The target is the 52 kDa repressor of the inhibitor of the protein kinase from Trachymyrmex, or possibly one domain of it. Its site consists mostly of loops, bordered by strand and helix, and mixes hydrophobic side chains with several basic ones.

Target sequence: MSKGGFSCVMCKNISGRNAGIKFFRFPKDPEMSKLWLKSCNRMIDRTTEELYKNYRICSDHFNENMYLNDLKTRLLPAAIPNAT

The binder is a 123-residue nanobody that starts as: QWQLVESGGGLVQAGGSLRLSCTASGFTVSSNLMGWYRQTAGNEREWVAFILTDGKTRYADSVKGRFTISRDNAKNTVYLQMNSLKPEDTAVYYCAAFELIPEPRRPDPTSYWGQGTPVTVSS

Predicted structure:
Amino acid sequence: MSKGGFSCVMCKNISGRNAGIKFFRFPKDPEMSKLWLKSCNRMIDRTTEELYKNYRICSDHFNENMYLNDLKTRLLPAAIPNAT
Amino acid sequence: QWQLVESGGGLVQAGGSLRLSCTASGFTVSSNLMGWYRQTAGNEREWVAFILTDGKTRYADSVKGRFTISRDNAKNTVYLQMNSLKPEDTAVYYCAAFELIPEPRRPDPTSYWGQGTPVTVSS
Repeated sequence: MSKGGFSCVMCKNISGRNAGIKFFRFPKDPEMSKLWLKSCNRMIDRTTEELYKNYRICSDHFNENMYLNDLKTRLLPAAIPNAT
Repeated sequence: QWQLVESGGGLVQAGGSLRLSCTASGFTVSSNLMGWYRQTAGNEREWVAFILTDGKTRYADSVKGRFTISRDNAKNTVYLQMNSLKPEDTAVYYCAAFELIPEPRRPDPTSYWGQGTPVTVSS
């Protein structure tokens, strides 16, 4: 098997399996990180730093107005994933 | 040192207009992502508008069609024109600058903030 990829916290998508899906780190900012966690609708017992380092949410979970570009490769600083 | 100074806040009746200003020093507004946020007491700050380096704009749904962000590069100043104001627009408004880093999938650029300018919209 290939070496490990990233999985999305909010769905079953895995990096490298669909070239059109992008994966984004949790924010370093504690308040923004908390908002992202709230959208996940699950309890993840990790620090903000651990979330930033090890956890990602894929592009399927962000409204189009949350992106800096049409290719969805960069999020606005205010971006929050849609709640499930 | 990077500084942002907001002005133009005040008391206005619903349906009225205000223009907020944000003057930057230590950096160029046209070279950075600039935005406005607002915050009510006891709540998290919320974004209002962004103006990108290429001049494109983004707005929160709650203000789209009523607020306009713009900039004057010669004055190194960003503006927020607020029309058709509602009581729910009452907040302290903050100007923000975001230094975009080269790594594209991080949502956390380095941010710089002003001290805020209060806006009260009475019914």

Numbering runs sequentially along each chain, without an antibody scheme. All structures and binding outcomes here come from computation, not measurement.

Initially, binder residues L33 in CDR1, W47 in the framework, and F50, L52 and R58 in CDR2 cover target M66 to L68 and L76 to A78. CDR3 shares that patch and extends to target P27, K28, Y52 and R74. Each mutant carries replacements in the binder and is compared with the parent, the best design so far, which changes only when a mutant outranks it.

The first mutant combines R105K and P109R in CDR3. In the parent, R105 grazes target R25 and P109 rests on target P77. The predicted effect is negative. No reliable pose emerges, so contacts cannot explain the result, though a charged arginine may be ill suited to the nonpolar surface of P77.

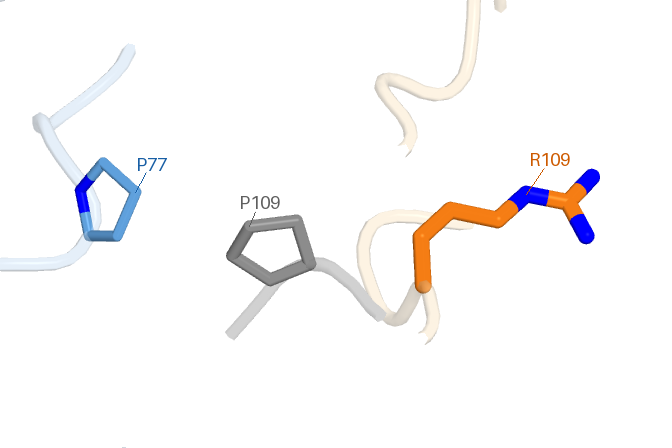
P109R beside target P77, overlaid on the parent's pose, with the old side chain gray, the new one orange and the target blue. Each close-up shows one of several predicted models, with close polar atoms joined by dashes; the discussion ignores those that don't recur across predictions.

R106T and P109F replace an arginine that hydrogen-bonds to target Y52 but lies near the like charge of target K28, and the proline on target P77. The predicted effect is strongly positive, and this mutant becomes the parent. F109 spans target L68, L75 and P77, while T106 only skims the surface. Binder E103 now bonds to Y52, and binder R105 pairs backbones with target R25. Fuller hydrophobic packing and relief of repulsion may both contribute.

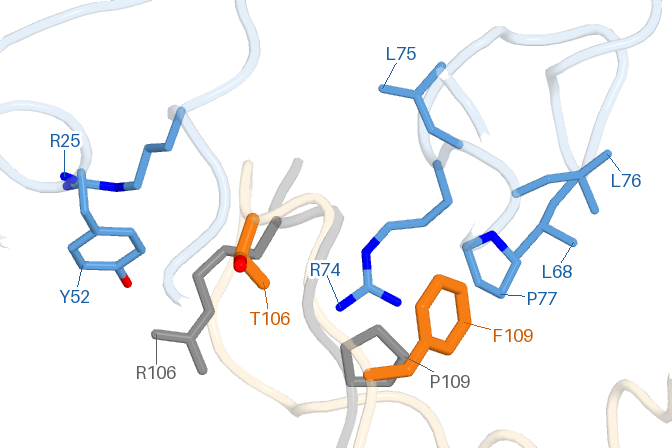
P109F and R106T among target Y52, L68, R74, L75 and P77.

R105D and P107I alter the middle of CDR3, where R105 has its backbone bond to target R25 and P107 lies against target R25, F26, P27 and W36. The predicted effect is neutral. D105 keeps the bond and adds salt bridges to target R25 and R56, while I107 touches target P27, W36, L75 and P77. Exposed salt bridges may gain little over contact with water, or the two replacements may offset each other.

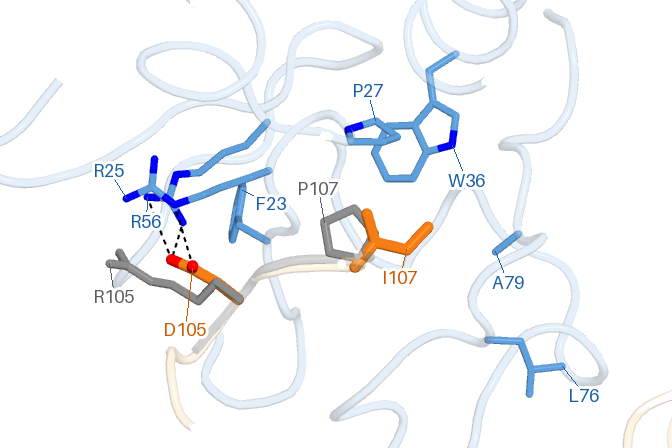
P107I and R105D with target R25, P27, W36 and R56.

In the mutant with T106W and D108W, the outgoing threonine brushes target Y52 and R74, and the aspartate sits against target P27 and K28, hydrogen-bonding to the K28 backbone. The pair has a strongly negative predicted effect. The binder cannot be placed with confidence; two bulky rings may simply not fit this stretch of CDR3.

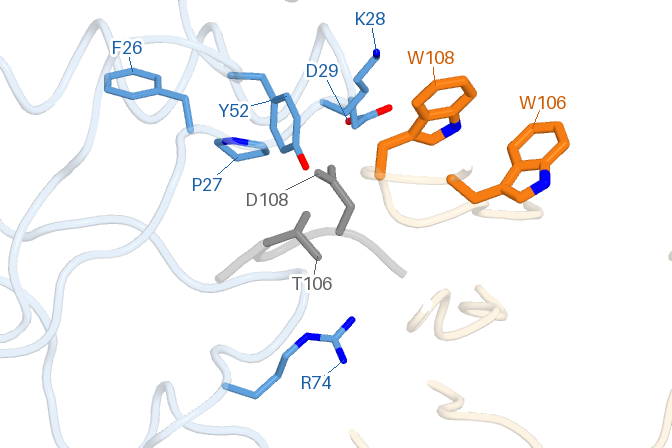
D108W and T106W near target P27, K28, Y52 and R74.

I101G removes the side chain from a CDR3 residue whose backbone hydrogen-bonds to target R74. Here the predicted effect is negative. That bond survives, but contacts shift elsewhere, and binder E103 loses target Y52. Glycine probably loosens the loop, making its bound shape costlier to adopt.

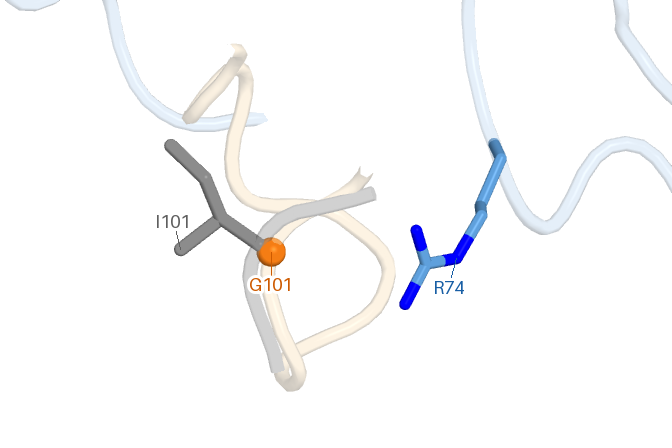
I101G next to target R74.

F98M and L100W change the beginning of CDR3, where F98 contacts target P77 and L100 leans on target R74. Their predicted effect is strongly negative. Both new residues keep the same partners, and binder L33 loses target L76. These modest changes hardly explain the drop, although flexible methionine may fit a proline less well than a flat ring does.

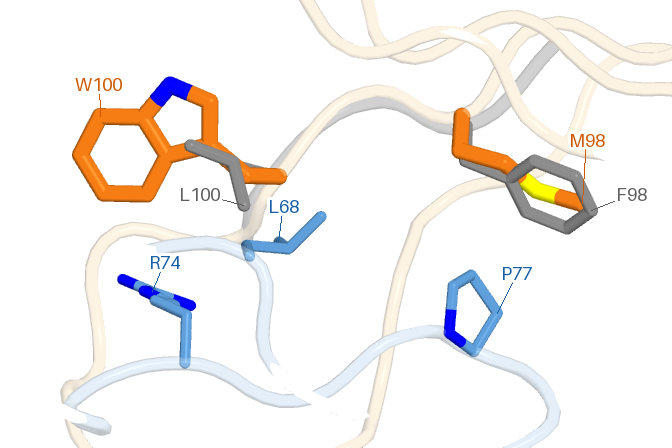
L100W and F98M with target L68, R74 and P77.

F50L in CDR2 comes with E103M in CDR3. F50 covers target L76, P77 and A78, while E103 hydrogen-bonds to target Y52 and, through its backbone, to target R74. The predicted effect is negligible. The binder adopts a different pose, with L50 touching only A78 and M103 lacking a stable partner. The new pose may compensate, but the contacts do not show how.

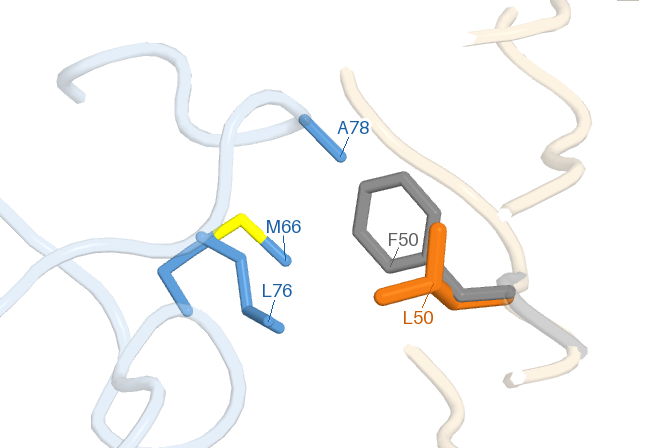
F50L near target M66, L76 and A78, with the parent overlaid on the mutant's pose.

R105K and F109P replace the arginine whose backbone pairs with target R25 and the phenylalanine lying across target L68, L75 and P77. A strongly negative predicted effect follows. P109 reaches only P77, and K105 loses the backbone bond, merely brushing target Y52. This fits an important role for the ring at 109, though the lysine may share responsibility.

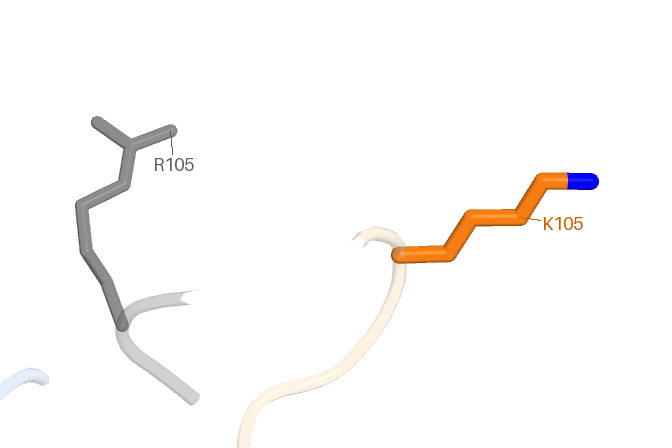
R105K, with the parent overlaid on the mutant's pose and no target residue near enough to draw.

F98T and P104A shrink two CDR3 residues, the first resting on target P77 and the second just reaching target R25. The predicted effect is again strongly negative. Without a dependable pose the cause is uncertain, but threonine would offer P77 much less nonpolar surface than phenylalanine.

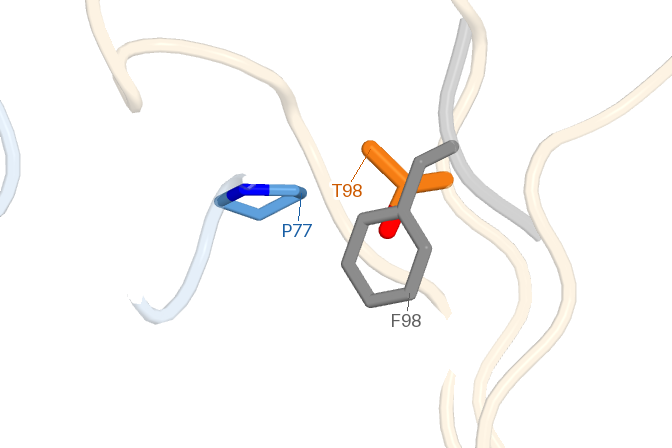
F98T beside target P77.

L100E and R105Y act on the leucine against target R74 and the arginine paired with the backbone of target R25. Together they have a positive predicted effect, and both are carried forward. E100 still lies against R74 and adds a salt bridge to it. Y105 settles onto target K22, F24 and T73, making backbone hydrogen bonds with both R25 and T73. Adding an acid and trading a positive charge for a ring plausibly both suit this basic surface.

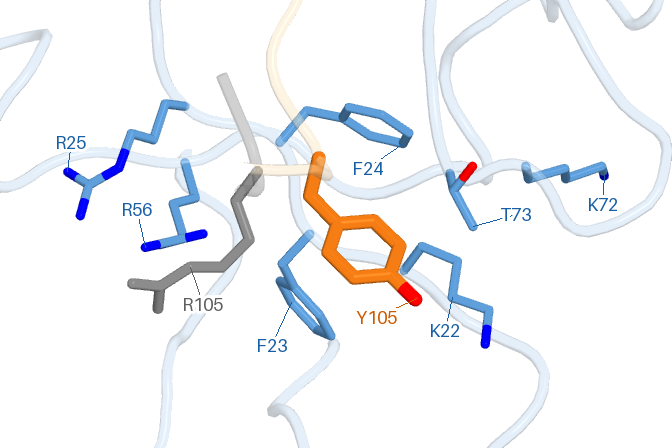
R105Y among target K22, F24, R25 and T73.

I101R and P102R put arginines where I101 makes its backbone bond to target R74 and P102 lightly touches the same residue. On balance, the predicted effect is neutral. R101 has no lasting contact, and R102 lies against R74 despite their like charges. Binder D108 loses its bond to target K28, while binder K56 gains a salt bridge to target D70, so gains and losses may cancel.

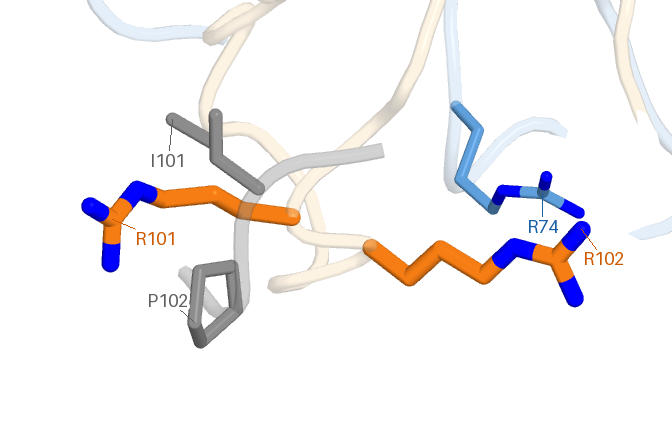
P102R and I101R near target R74, with the parent overlaid on the mutant's pose.

E103A trims a glutamate that, in this parent, lies against target R25, forms a salt bridge with it and makes a backbone bond to target R74. The predicted effect is negative. A103 only grazes R74, and binder E100 also loses its packing there. The glutamate likely helps hold the loop between the two target arginines.

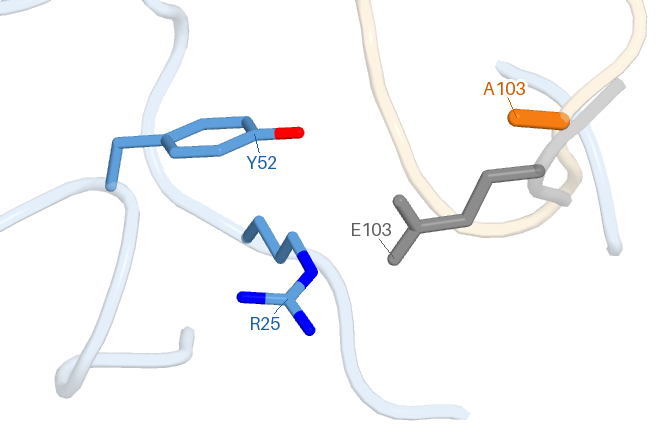
E103A with target R25 and Y52.

F98Y adds a hydroxyl to the ring that sits on target P77. Its predicted effect is strongly negative. Y98 still touches P77, but the pose shifts, and target R74 loses both its packing with binder E100 and its bond to the backbone of binder I101. There seems to be little room for an extra polar group here, so even a conservative replacement can displace its neighbours.

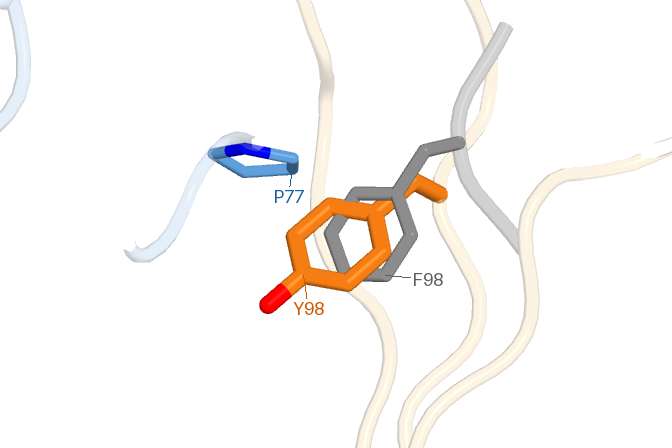
F98Y against target P77.

F50I and E100R replace the CDR2 ring over target L76, P77 and A78 and the CDR3 acid paired with target R74. For this mutant the predicted effect is strongly negative. In a shifted pose, I50 makes only glancing contacts, R100 holds none, and binder L33 loses target L68 and L76. Repulsion from R74 and thinner hydrophobic packing are both plausible causes.

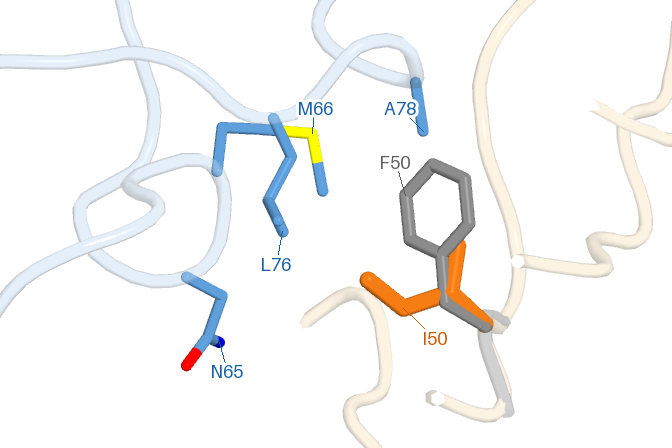
F50I near target N65, M66, L76 and A78, with the parent overlaid on the mutant's pose.

Y105K exchanges the tyrosine that covers target K22, F24 and T73 and pairs backbones with target R25 and T73. This single replacement has a strongly negative predicted effect. K105 retains only a faint contact with R25, and binder E100 and I101 lose contacts with target R74. The ring probably seats this part of CDR3, whereas lysine offers no flat face and brings positive charge to a basic patch.

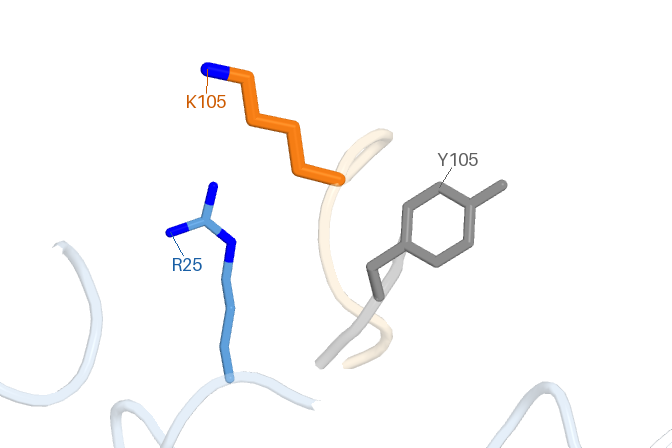
Y105K near target R25, with the parent overlaid on the mutant's pose.

P107A replaces the CDR3 proline that now touches target P27 and W36. The predicted effect is positive, making this mutant the parent. A107 lies against target L75 instead, and neighbouring binder T106 gains a backbone-to-backbone hydrogen bond with L75. Releasing the constraint of the proline ring may let the two chains align more closely.

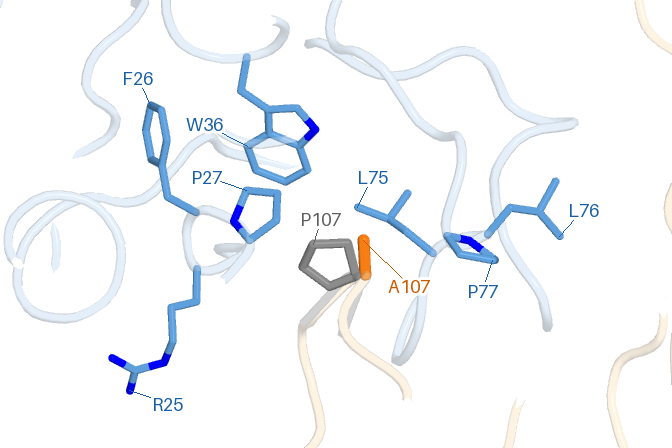
P107A among target P27, W36 and L75.

F50V and P102A reduce the side chains that cover target L76, P77 and A78 and skim target R74, respectively. The predicted effect proves negative. V50 reaches only L76, while A102 remains as marginal as the proline was. Lost coverage at 50 looks the likelier cause, though the two replacements are not separated.

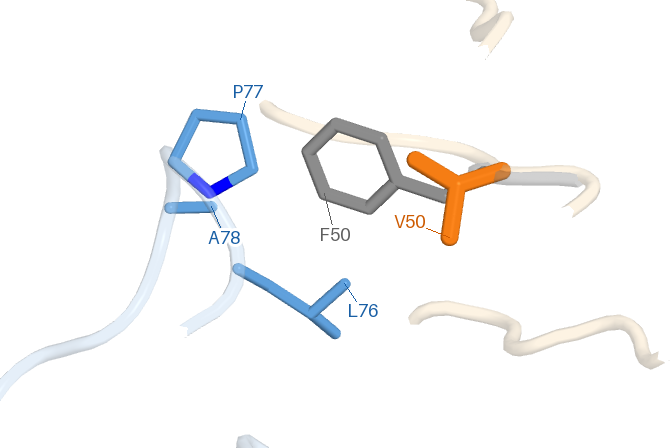
F50V with target L76, P77 and A78.

Y105F takes the hydroxyl off the ring lying on target K22, F24 and T73. The predicted effect is neutral, so the parent keeps its tyrosine. F105 preserves the same packing and the backbone bonds to target R25 and T73, suggesting that the ring matters and the hydroxyl adds little.

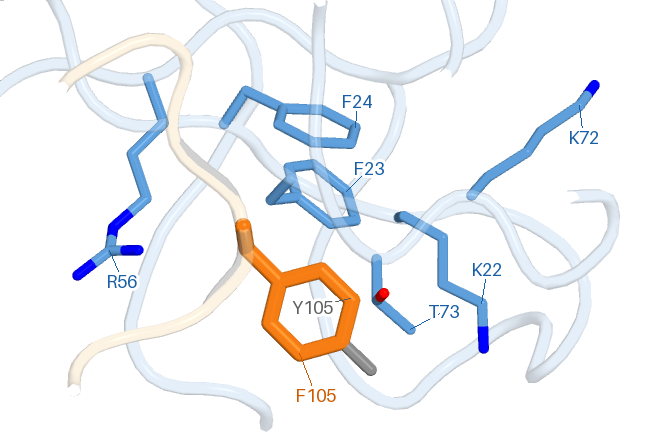
Y105F among target K22, F24 and T73.

E103W and A107F enlarge the residue whose backbone bonds to target R74 and the alanine against target L75. Their combined predicted effect is strongly negative. Neither ring finds a steady contact, binder I101 loses its bond to R74, and binder Y105 loses target K22. The added bulk probably disturbs the close approach of the loop.

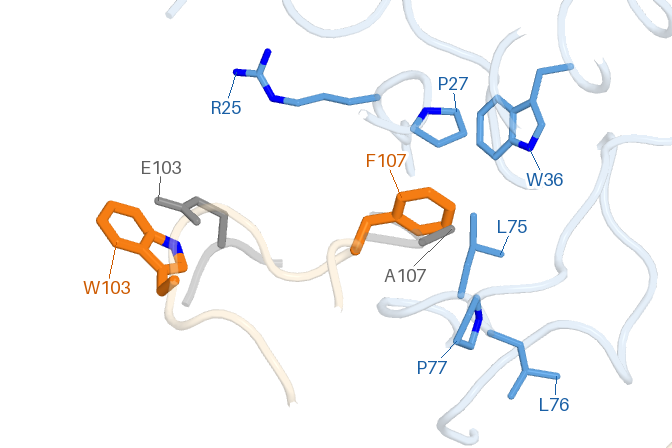
A107F and E103W near target R25, P27, W36 and L75.

The best design overall is the P107A mutant, which also carries L100E, R105Y, R106T and P109F. It ranks far above the start in predicted binding, and its interface is modelled with confidence.

Its sequence is: QWQLVESGGGLVQAGGSLRLSCTASGFTVSSNLMGWYRQTAGNEREWVAFILTDGKTRYADSVKGRFTISRDNAKNTVYLQMNSLKPEDTAVYYCAAFEEIPEPYTADFTSYWGQGTPVTVSS

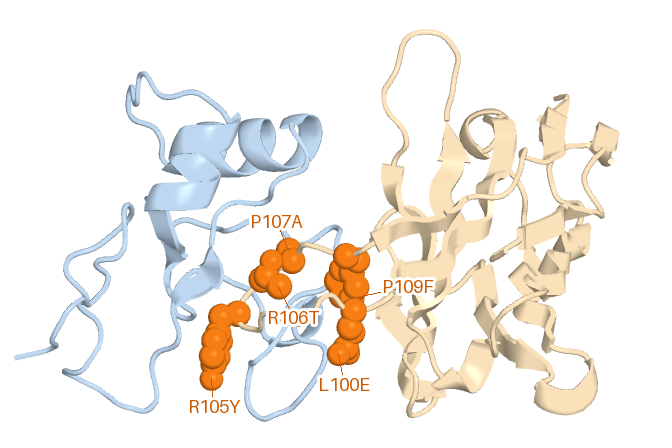
The final complex, with the target pale blue, the binder pale orange and side chains that differ from the start as orange spheres.

Against this target, the predictions favor aromatic cover for the hydrophobic patch formed by L68 and L75 to A78. Binder F50, F98 and F109 provide it, supported by L33, W47 and L52, with R58 hydrogen-bonding to the nearby target backbone. Position 98 appears especially strict, since even tyrosine fares much worse. Facing the target's basic residues, the predictions favor glutamate at binder positions 100 and 103, and tyrosine or phenylalanine at 105. Compact residues at 106 and 107 accompany backbone pairing with target L75, while binder D108 holds the backbone of target K28. The preferences at 50, 100, 106, 108 and 109 rest on paired replacements and are less certain.

The predictions argue against lysine at binder position 105, glycine at 101 and alanine at 103. With the same caution about pairs, they also disfavor arginine at 100 or 109, valine or isoleucine at 50, and bulky rings at 103 or 106 to 108, where CDR3 seems to need a close fit along the target.